# Fitting a nanobody to an XRE family transcriptional regulator

How can one binding surface satisfy charged, polar and oily groups that lie side by side? This site on an XRE family transcriptional regulator from the PVC group is mostly helical, and it mixes glutamate, arginine and glutamine with leucine and isoleucine. Covering hydrocarbon is generally favorable, while taking water away from a polar group carries a cost.

Target sequence: MITVKRKVQFTREAHGRRRVAPATTEPKPVEPGRVPRISRLMAVAIRLERMLQTREVSDIHELARLGHVTQPRMSQILALTLLAPDIQEELLFLPRVTAGKSAIHEKMLRPISAEIDWARQREMWRKAVAGR

Starting nanobody sequence: QLQLQESGPGLVKPSETLSLTCTVSGGSIINSDYKWGWIRQPPGKGLEWIGHIYYTGAAVYNPSLENRVTISVDTSKNQFSLKLSSVTAADTAVYYCARLETLTSLVDHRGQGTLVTVSS

Here is the predicted structure of the unmutated complex.
């Protein structure tokens, strides 16, 4: 397995602080924030849909097994691809979270993705994000 | 010219299973660019996605219906079907079959719809 880790290093030290701490003084890492869970889930959903389309997997049971989730959970994830393209794009590019949890979570999207009319989805989405 | 036609009983008793078939003509269901869906519209309400299926047999369902719905495909007949179990009056709706683009989920063709009434 290849593990790819993106490392973002920001070296900022407060000037004026004096310490006798040779090799033990590391720059305090600046945490770049983390991609919101819903953004990761949206990206996963798009990839899984692609795998079904290209026949990399033969059925949703195999897909659920590979993802270590139940088939109903796999259906929940894949349902995100029913969101209008502009909503999917907005989810993908949500700001990174530096503390706490994202204001946007999967449960907010479930009733929206069940709506097949994109204009209606956009209305529901705007109300949901405005109520945060 | 692609056409989708729903068929099945228009009246179903409460607690029984609603069963519909969509026959696809003017195009092949065996096509990875599309997925095949069921949508419904209860009286006076908007359209609701029920689920969809790929020609390979992989199906994705509306989570609110997951425990009652089964969608299947028969590529030799160029058909796909819906079964919705344990129906109640809330399941009364016009049911549509549809073709959706796989990547965008855009509905580009829809059948005329068939009214299914759940009544005792």
């Amino acid at each position: 397995m290849i593990t790819v880790k993106r490392k973002v290093q920001f070296t900022r030290e407060a000037h004026g602080r004096r310490r006798v701490a040779p090799a033990t003084t590391e720059p305090k890492p600046v945490e770049p924030g983390r991609v919101p869970r819903i953004s990761r889930l949206m990206a996963v959903a798009i990839r899984l849909e692609r795998m079904l389309q290209t026949r990399e997997v033969s059925d949703i049971h195999e897909l659920a097994r590979l993802g270590h989730v139940t088939q109903p959970r796999m259906s929940q994830i894949l349902a995100l691809t029913l969101l209008a393209p502009d909503i999917q794009e907005e989810l993908l590019f949500l700001p990174r979270v530096t503390a706490g949890k994202s204001a946007i979570h999967e449960k907010m999207l479930r009733p929206i993705s069940a709506e097949i009319d994109w204009a209606r989805q956009r209305e529901m989405w705007r109300k949901a994000v405005a109520g945060r | 010219q692609l056409q989708l036609q729903e068929s099945g009983p228009g009246l179903v008793k409460p607690s029984e299973t609603l069963s519909l078939t969509c026959t696809v003509s003017g195009g092949s269901i065996i096509n990875s660019d599309y997925k095949w869906g069921w949508i419904r519209q209860p009286p006076g309400k908007g359209l609701e996605w029920i689920g969809h299926i790929y020609y390979t047999g992989a199906a994705v369902y509306n989570p609110s219906l997951e425990n009652r719905v089964t969608i299947s495909v028969d590529t030799s007949k160029n058909q796909f079907s819906l079964k919705l179990s344990s129906v109640t009056a809330a399941d009364t709706a016009v049911y549509y079959c549809a073709r959706l683009e796989t990547l965008t989920s855009l509905v580009d063709h829809r059948g005329q719809g068939t009214l299914v009434t759940v009544s005792s």

Every structure and binding outcome here is computed, and none is measured. Numbering is sequential along each chain and follows no antibody scheme. Each design is compared with the baseline, the best design so far.

## S to D at position 32

What happens when this CDR1 serine becomes an acid?

The design ranks worse, and the baseline stays. The serine only grazes target Q53 and R55. With aspartate, the complex cannot be modelled reliably, so there are no new contacts to explain the loss.

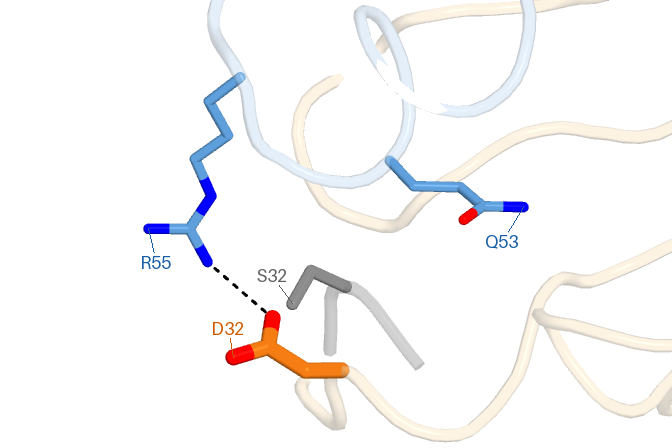
S to D at position 32, with the old side chain in gray, the new one in orange, and target Q53 and R55 in blue. Throughout, dashed lines are the polar contacts of just the one model drawn; the text goes by what most predictions agree on, which may be fewer bonds.

## S to R at position 105

How does a long, positive side chain fare at this CDR3 position?

Predicted binding is greatly reduced, so serine stays. Binder S105 hydrogen-bonds to the backbone of target T81 and rests against target L82. The arginine design yields no dependable placement. Its broad guanidinium group may fit poorly here, but that is an inference.

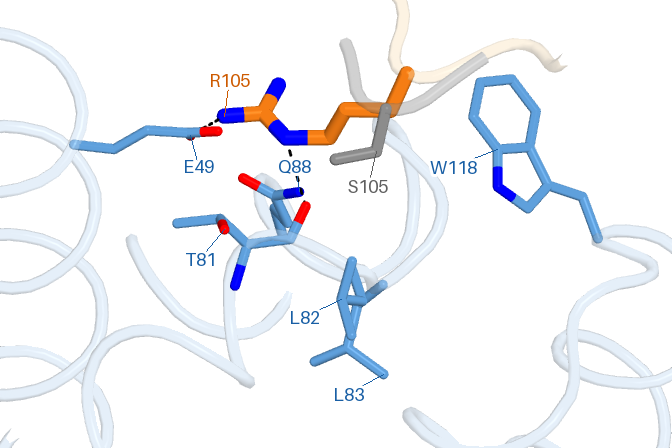
S to R at position 105, with target E49, T81, L82, L83, Q88 and W118.

## Y to D at position 55

What follows from trading a CDR2 aromatic ring for a short acid?

Predicted affinity increases, and D55 joins the baseline. The tyrosine lies against target R55 and hydrogen-bonds to it, whereas aspartate forms a salt bridge with that loop residue. Pairing the charge probably suits the arginine better. Elsewhere, binder T56 gains contact with target S58, and binder L103 with target R50.

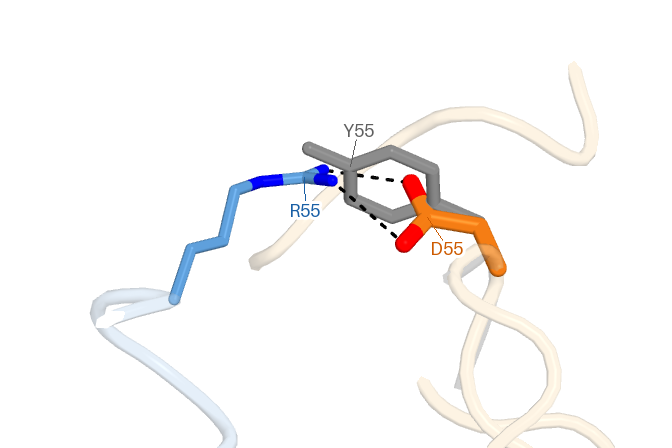
Y to D at position 55, with target R55.

## A to V at position 58

Does a larger, branched hydrocarbon make a difference in CDR2?

The change is predicted to be advantageous and is carried forward. Alanine touches target D59, while valine reaches target L52, I60 and L63, apparently filling out a hydrophobic patch. Binder S32 also settles against target Q53 and R55 and hydrogen-bonds to the Q53 backbone. The gain comes despite lost contacts at binder P63, E66 and V107.

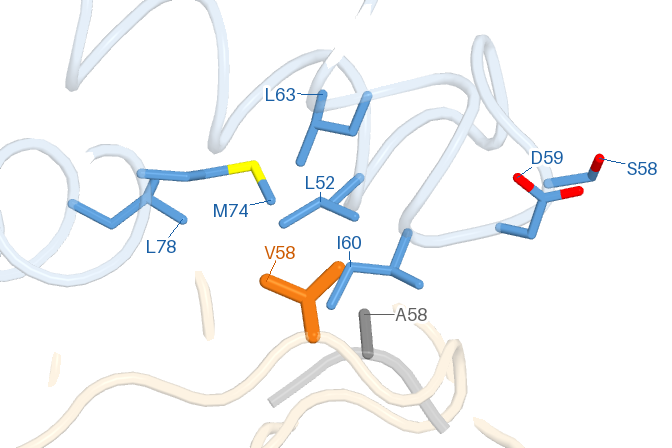
A to V at position 58, with target residues including L52, D59, I60 and L63.

## A to S at position 59

What does adding a hydroxyl at the next CDR2 position do?

Predicted binding is essentially unchanged, and the baseline keeps alanine. That alanine only skims target S75, and serine has similarly faint contact with target I60 and S75. The side chain seems too peripheral for the hydroxyl to matter.

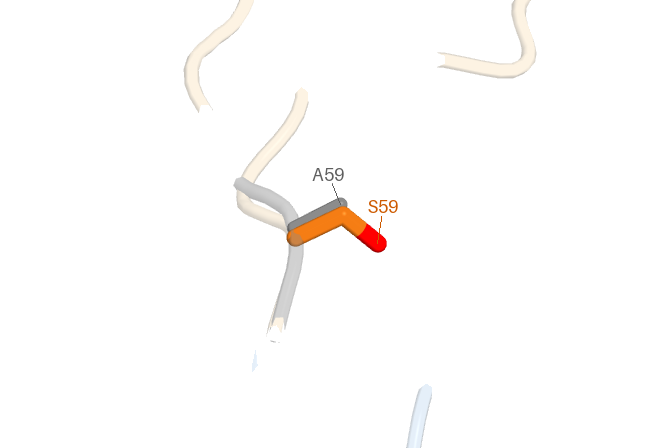
A to S at position 59, with no target residue close enough to be drawn.

## T to R at position 102

How does arginine compare with this CDR3 threonine?

The design is predicted to bind worse and is set aside. Both residues contact target E49 and Q53, and arginine adds a salt bridge to E49. However, binder S32 and D33 lose their hydrogen bonds to target Q53, and S32 loses contact with target R55. The disturbance to CDR1 may outweigh the new charge pair.

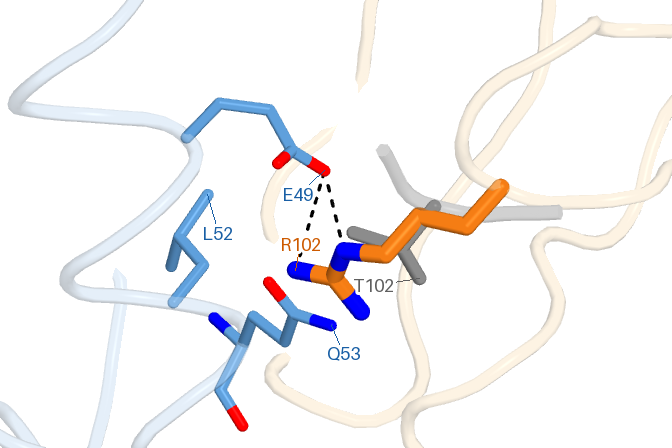
T to R at position 102, with target E49, L52 and Q53.

## S to K at position 105

What happens with lysine in place of this CDR3 serine?

The change is predicted to be tolerated, with no clear gain, so serine remains. Lysine preserves the hydrogen bond to the target T81 backbone, lies along target T81, L82 and W118, and forms a salt bridge with target E49. Binder E66 also pairs with target R110, but binder W49, V58 and V60 lose some packing. The gains and losses appear to cancel.

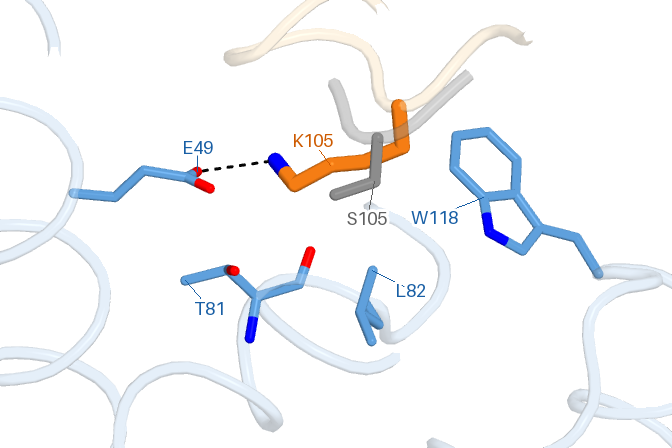
S to K at position 105, with target E49, T81, L82 and W118.

## T to K at position 102

And how does lysine fare in place of the CDR3 threonine?

Predicted affinity decreases sharply, and threonine stays. Lysine keeps the contact with target Q53, gives up the one with target E49, and brings its positive charge near target R55. Binder S32 also loses its hold on target Q53 and R55. Repulsion may add to the CDR1 disturbance seen with both long, basic replacements.

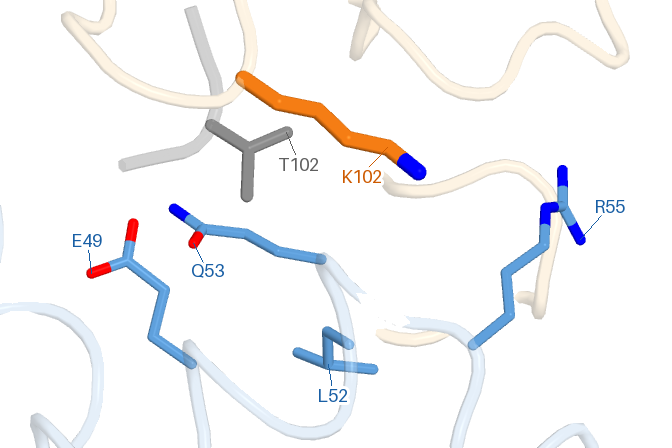
T to K at position 102, with target E49, L52, Q53 and R55.

## Y to R at position 54 and L to F at position 106

What results from combining a CDR2 arginine with a CDR3 phenylalanine?

The pair ranks far worse, and neither change is kept. Arginine replaces the tyrosine's hydrogen bond to target E49 with a salt bridge and still touches target L52. Phenylalanine finds no stable contact, whereas leucine rests on target W118. The whole nanobody also shifts. Either change, or both, could be responsible.

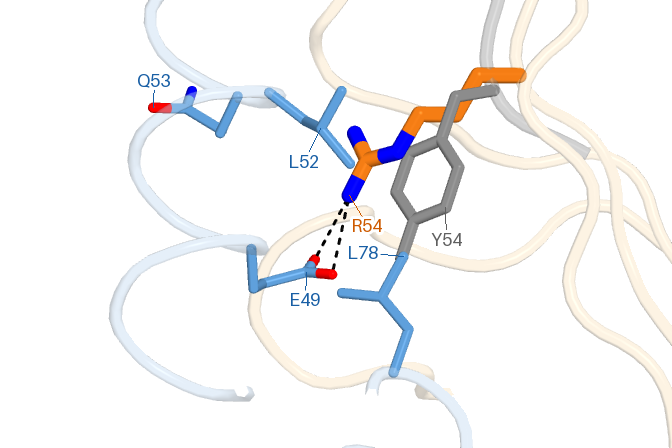
Y to R at position 54, with target E49, L52, Q53 and L78.

## D to Y at position 33

Does it matter whether this CDR1 residue is acidic or aromatic?

The design ranks about the same, so aspartate remains. Its hydrogen bond to target Q53 gives way to tyrosine packing against the same residue. Binder L103 and V107 gain contacts while binder W49, H52 and T102 lose some, which suggests an even exchange.

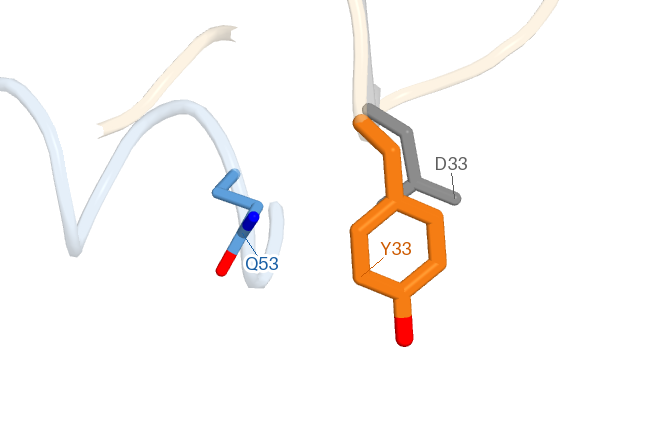
D to Y at position 33, with target Q53.

## V to G at position 58

What happens when this CDR2 side chain is removed?

The change is predicted to be severely damaging, and valine is retained. Valine nestles among target L52, I60 and L63, while glycine scarcely reaches target L52 and S58. The nanobody shifts, making new CDR2 contacts but losing those of its S32. With valine also outranking alanine, the likely lesson is that this patch needs hydrophobic filling.

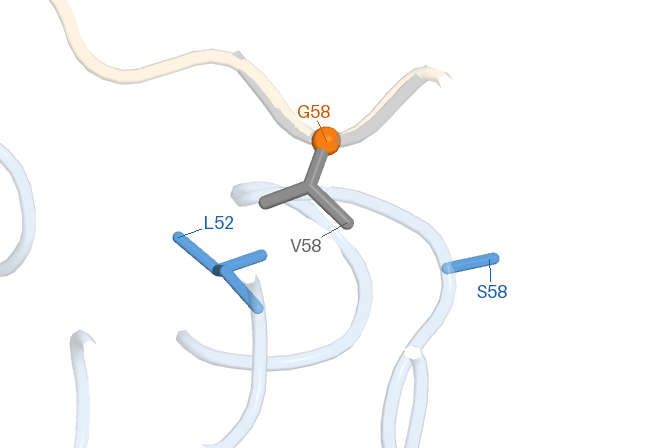
V to G at position 58, with the old binder laid onto the new pose, beside target L52 and S58.

## V to W at position 60

How does a large ring system compare with this CDR2 valine?

The design is predicted to bind much worse and is dropped. Valine sits against the target's helical S75, L78 and A79. Tryptophan keeps those partners, adds target L82 and hydrogen-bonds to the S75 backbone. Yet binder V58, Y61 and P63 lose their links to target L63, S75 and R110, respectively. The bulky ring may push its neighbors out of place.

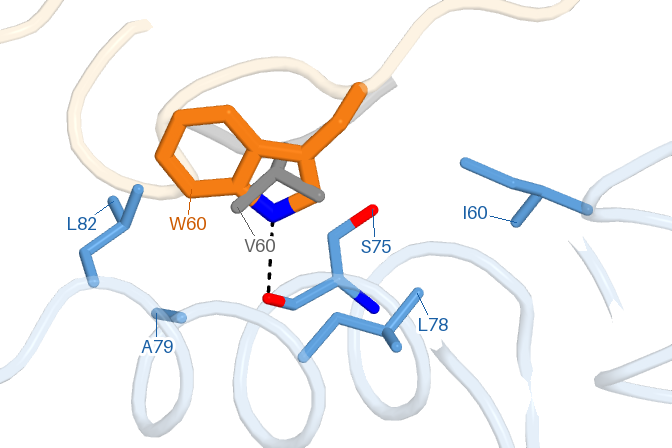
V to W at position 60, with target I60, S75, L78, A79 and L82.

## S to F at position 105

What does an aromatic ring do in place of the CDR3 serine?

Predicted binding is heavily reduced, and the baseline stands. Phenylalanine gives up both the hydrogen bond to the target T81 backbone and the contact with target L82, and it merely brushes target W118. Binder D33, I39 and V60 lose contacts too. A rigid ring with no donor seems ill suited to this spot.

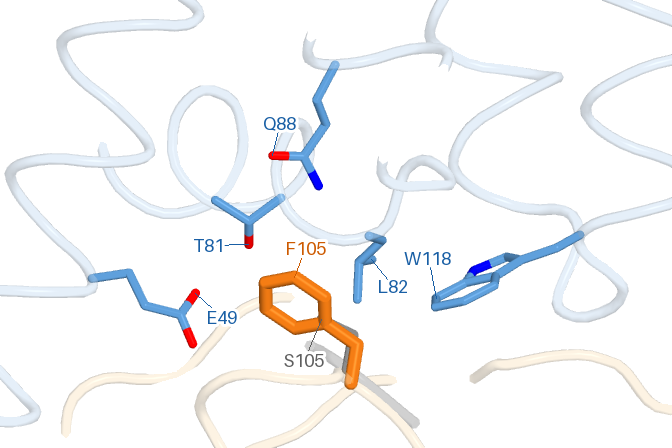
S to F at position 105, with target E49, T81, L82, Q88 and W118.

## S to R at position 32 and L to G at position 103

What comes of lengthening a CDR1 side chain while removing one from CDR3?

The design is predicted to bind better, and both changes enter the baseline. Arginine still lies against target Q53 and R55, despite the like charge of R55, and hydrogen-bonds to the backbone of target T54 instead of Q53. Glycine gives up leucine's contacts with target R50 and Q53, but its backbone hydrogen-bonds to target E49. Binder K35 also gains a hydrogen bond to target T81. The new bonds may explain the gain, though neither change can be credited alone.

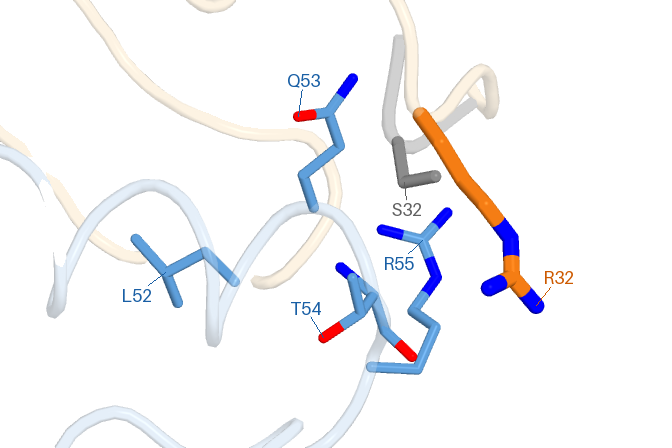
S to R at position 32, with target L52, Q53, T54 and R55.

## S to Q at position 105

How does a longer, neutral polar side chain compare with the CDR3 serine?

It ranks worse, so serine stays. Glutamine hydrogen-bonds to target E49 and touches target T81 and L82, but lacks serine's bond to the T81 backbone. The hydrogen bonds from binder K35 to target T81 and from the binder W49 backbone to target A114 also vanish, as does the contact of binder L47 with target I116. The new bond probably cannot repay these losses.

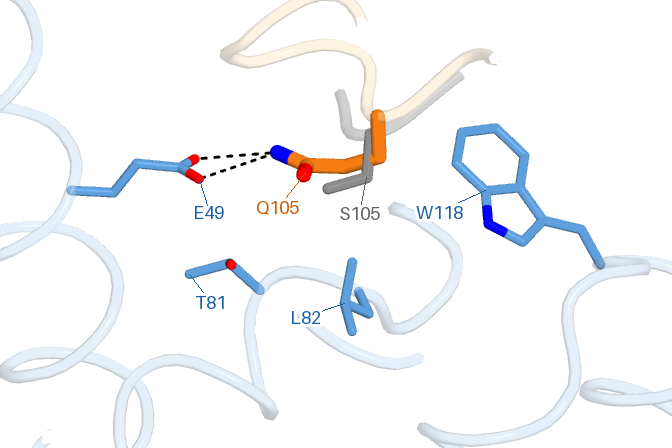
S to Q at position 105, with target E49, T81, L82 and W118.

## The resulting nanobody

The best design overall carries S to R at position 32, Y to D at position 55, A to V at position 58 and L to G at position 103. It ranks far better than the start, and its interface is predicted with confidence.

Final sequence: QLQLQESGPGLVKPSETLSLTCTVSGGSIINRDYKWGWIRQPPGKGLEWIGHIYDTGVAVYNPSLENRVTISVDTSKNQFSLKLSSVTAADTAVYYCARLETGTSLVDHRGQGTLVTVSS

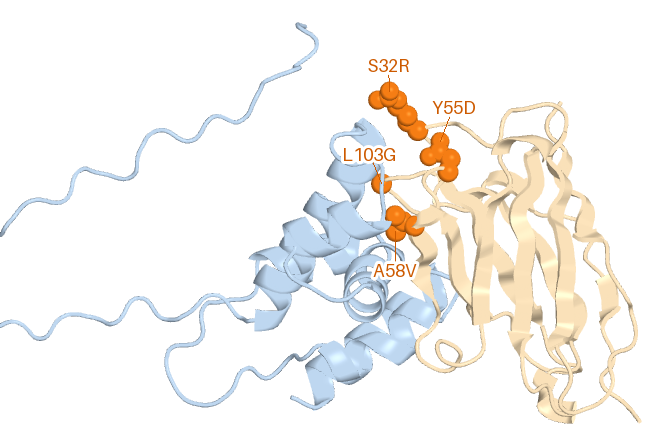
The whole final complex, with the target in pale blue, the binder in pale orange and the side chains that differ from the start as orange spheres.

## What this target wants from a binder

In CDR2, the predictions favor an acid at position 55 facing target R55, valine at 58 against target L52 and I60, and a compact hydrophobic residue at 60. In CDR3, they favor threonine over long bases at 102, and a side chain at 105 that bonds to the target T81 backbone, as serine and lysine do. Binder R32 and G103 are supported only as a pair, while positions 33 and 59 tolerate the replacements tried.

The modelled interface also rests on binder K35 and Y54, which give target E49 a positive partner and a hydrogen bond. Binder I39, L47, W49, H52 and L106 supply aliphatic and aromatic cover for target L82, A114, I116 and W118.

The predictions disfavor aspartate at binder position 32, glycine at 58, tryptophan at 60, and arginine, phenylalanine or glutamine at 105, as well as R54 combined with F106. An added salt bridge or hydrogen bond is no guarantee of better predicted binding, especially when neighboring contacts are lost with it.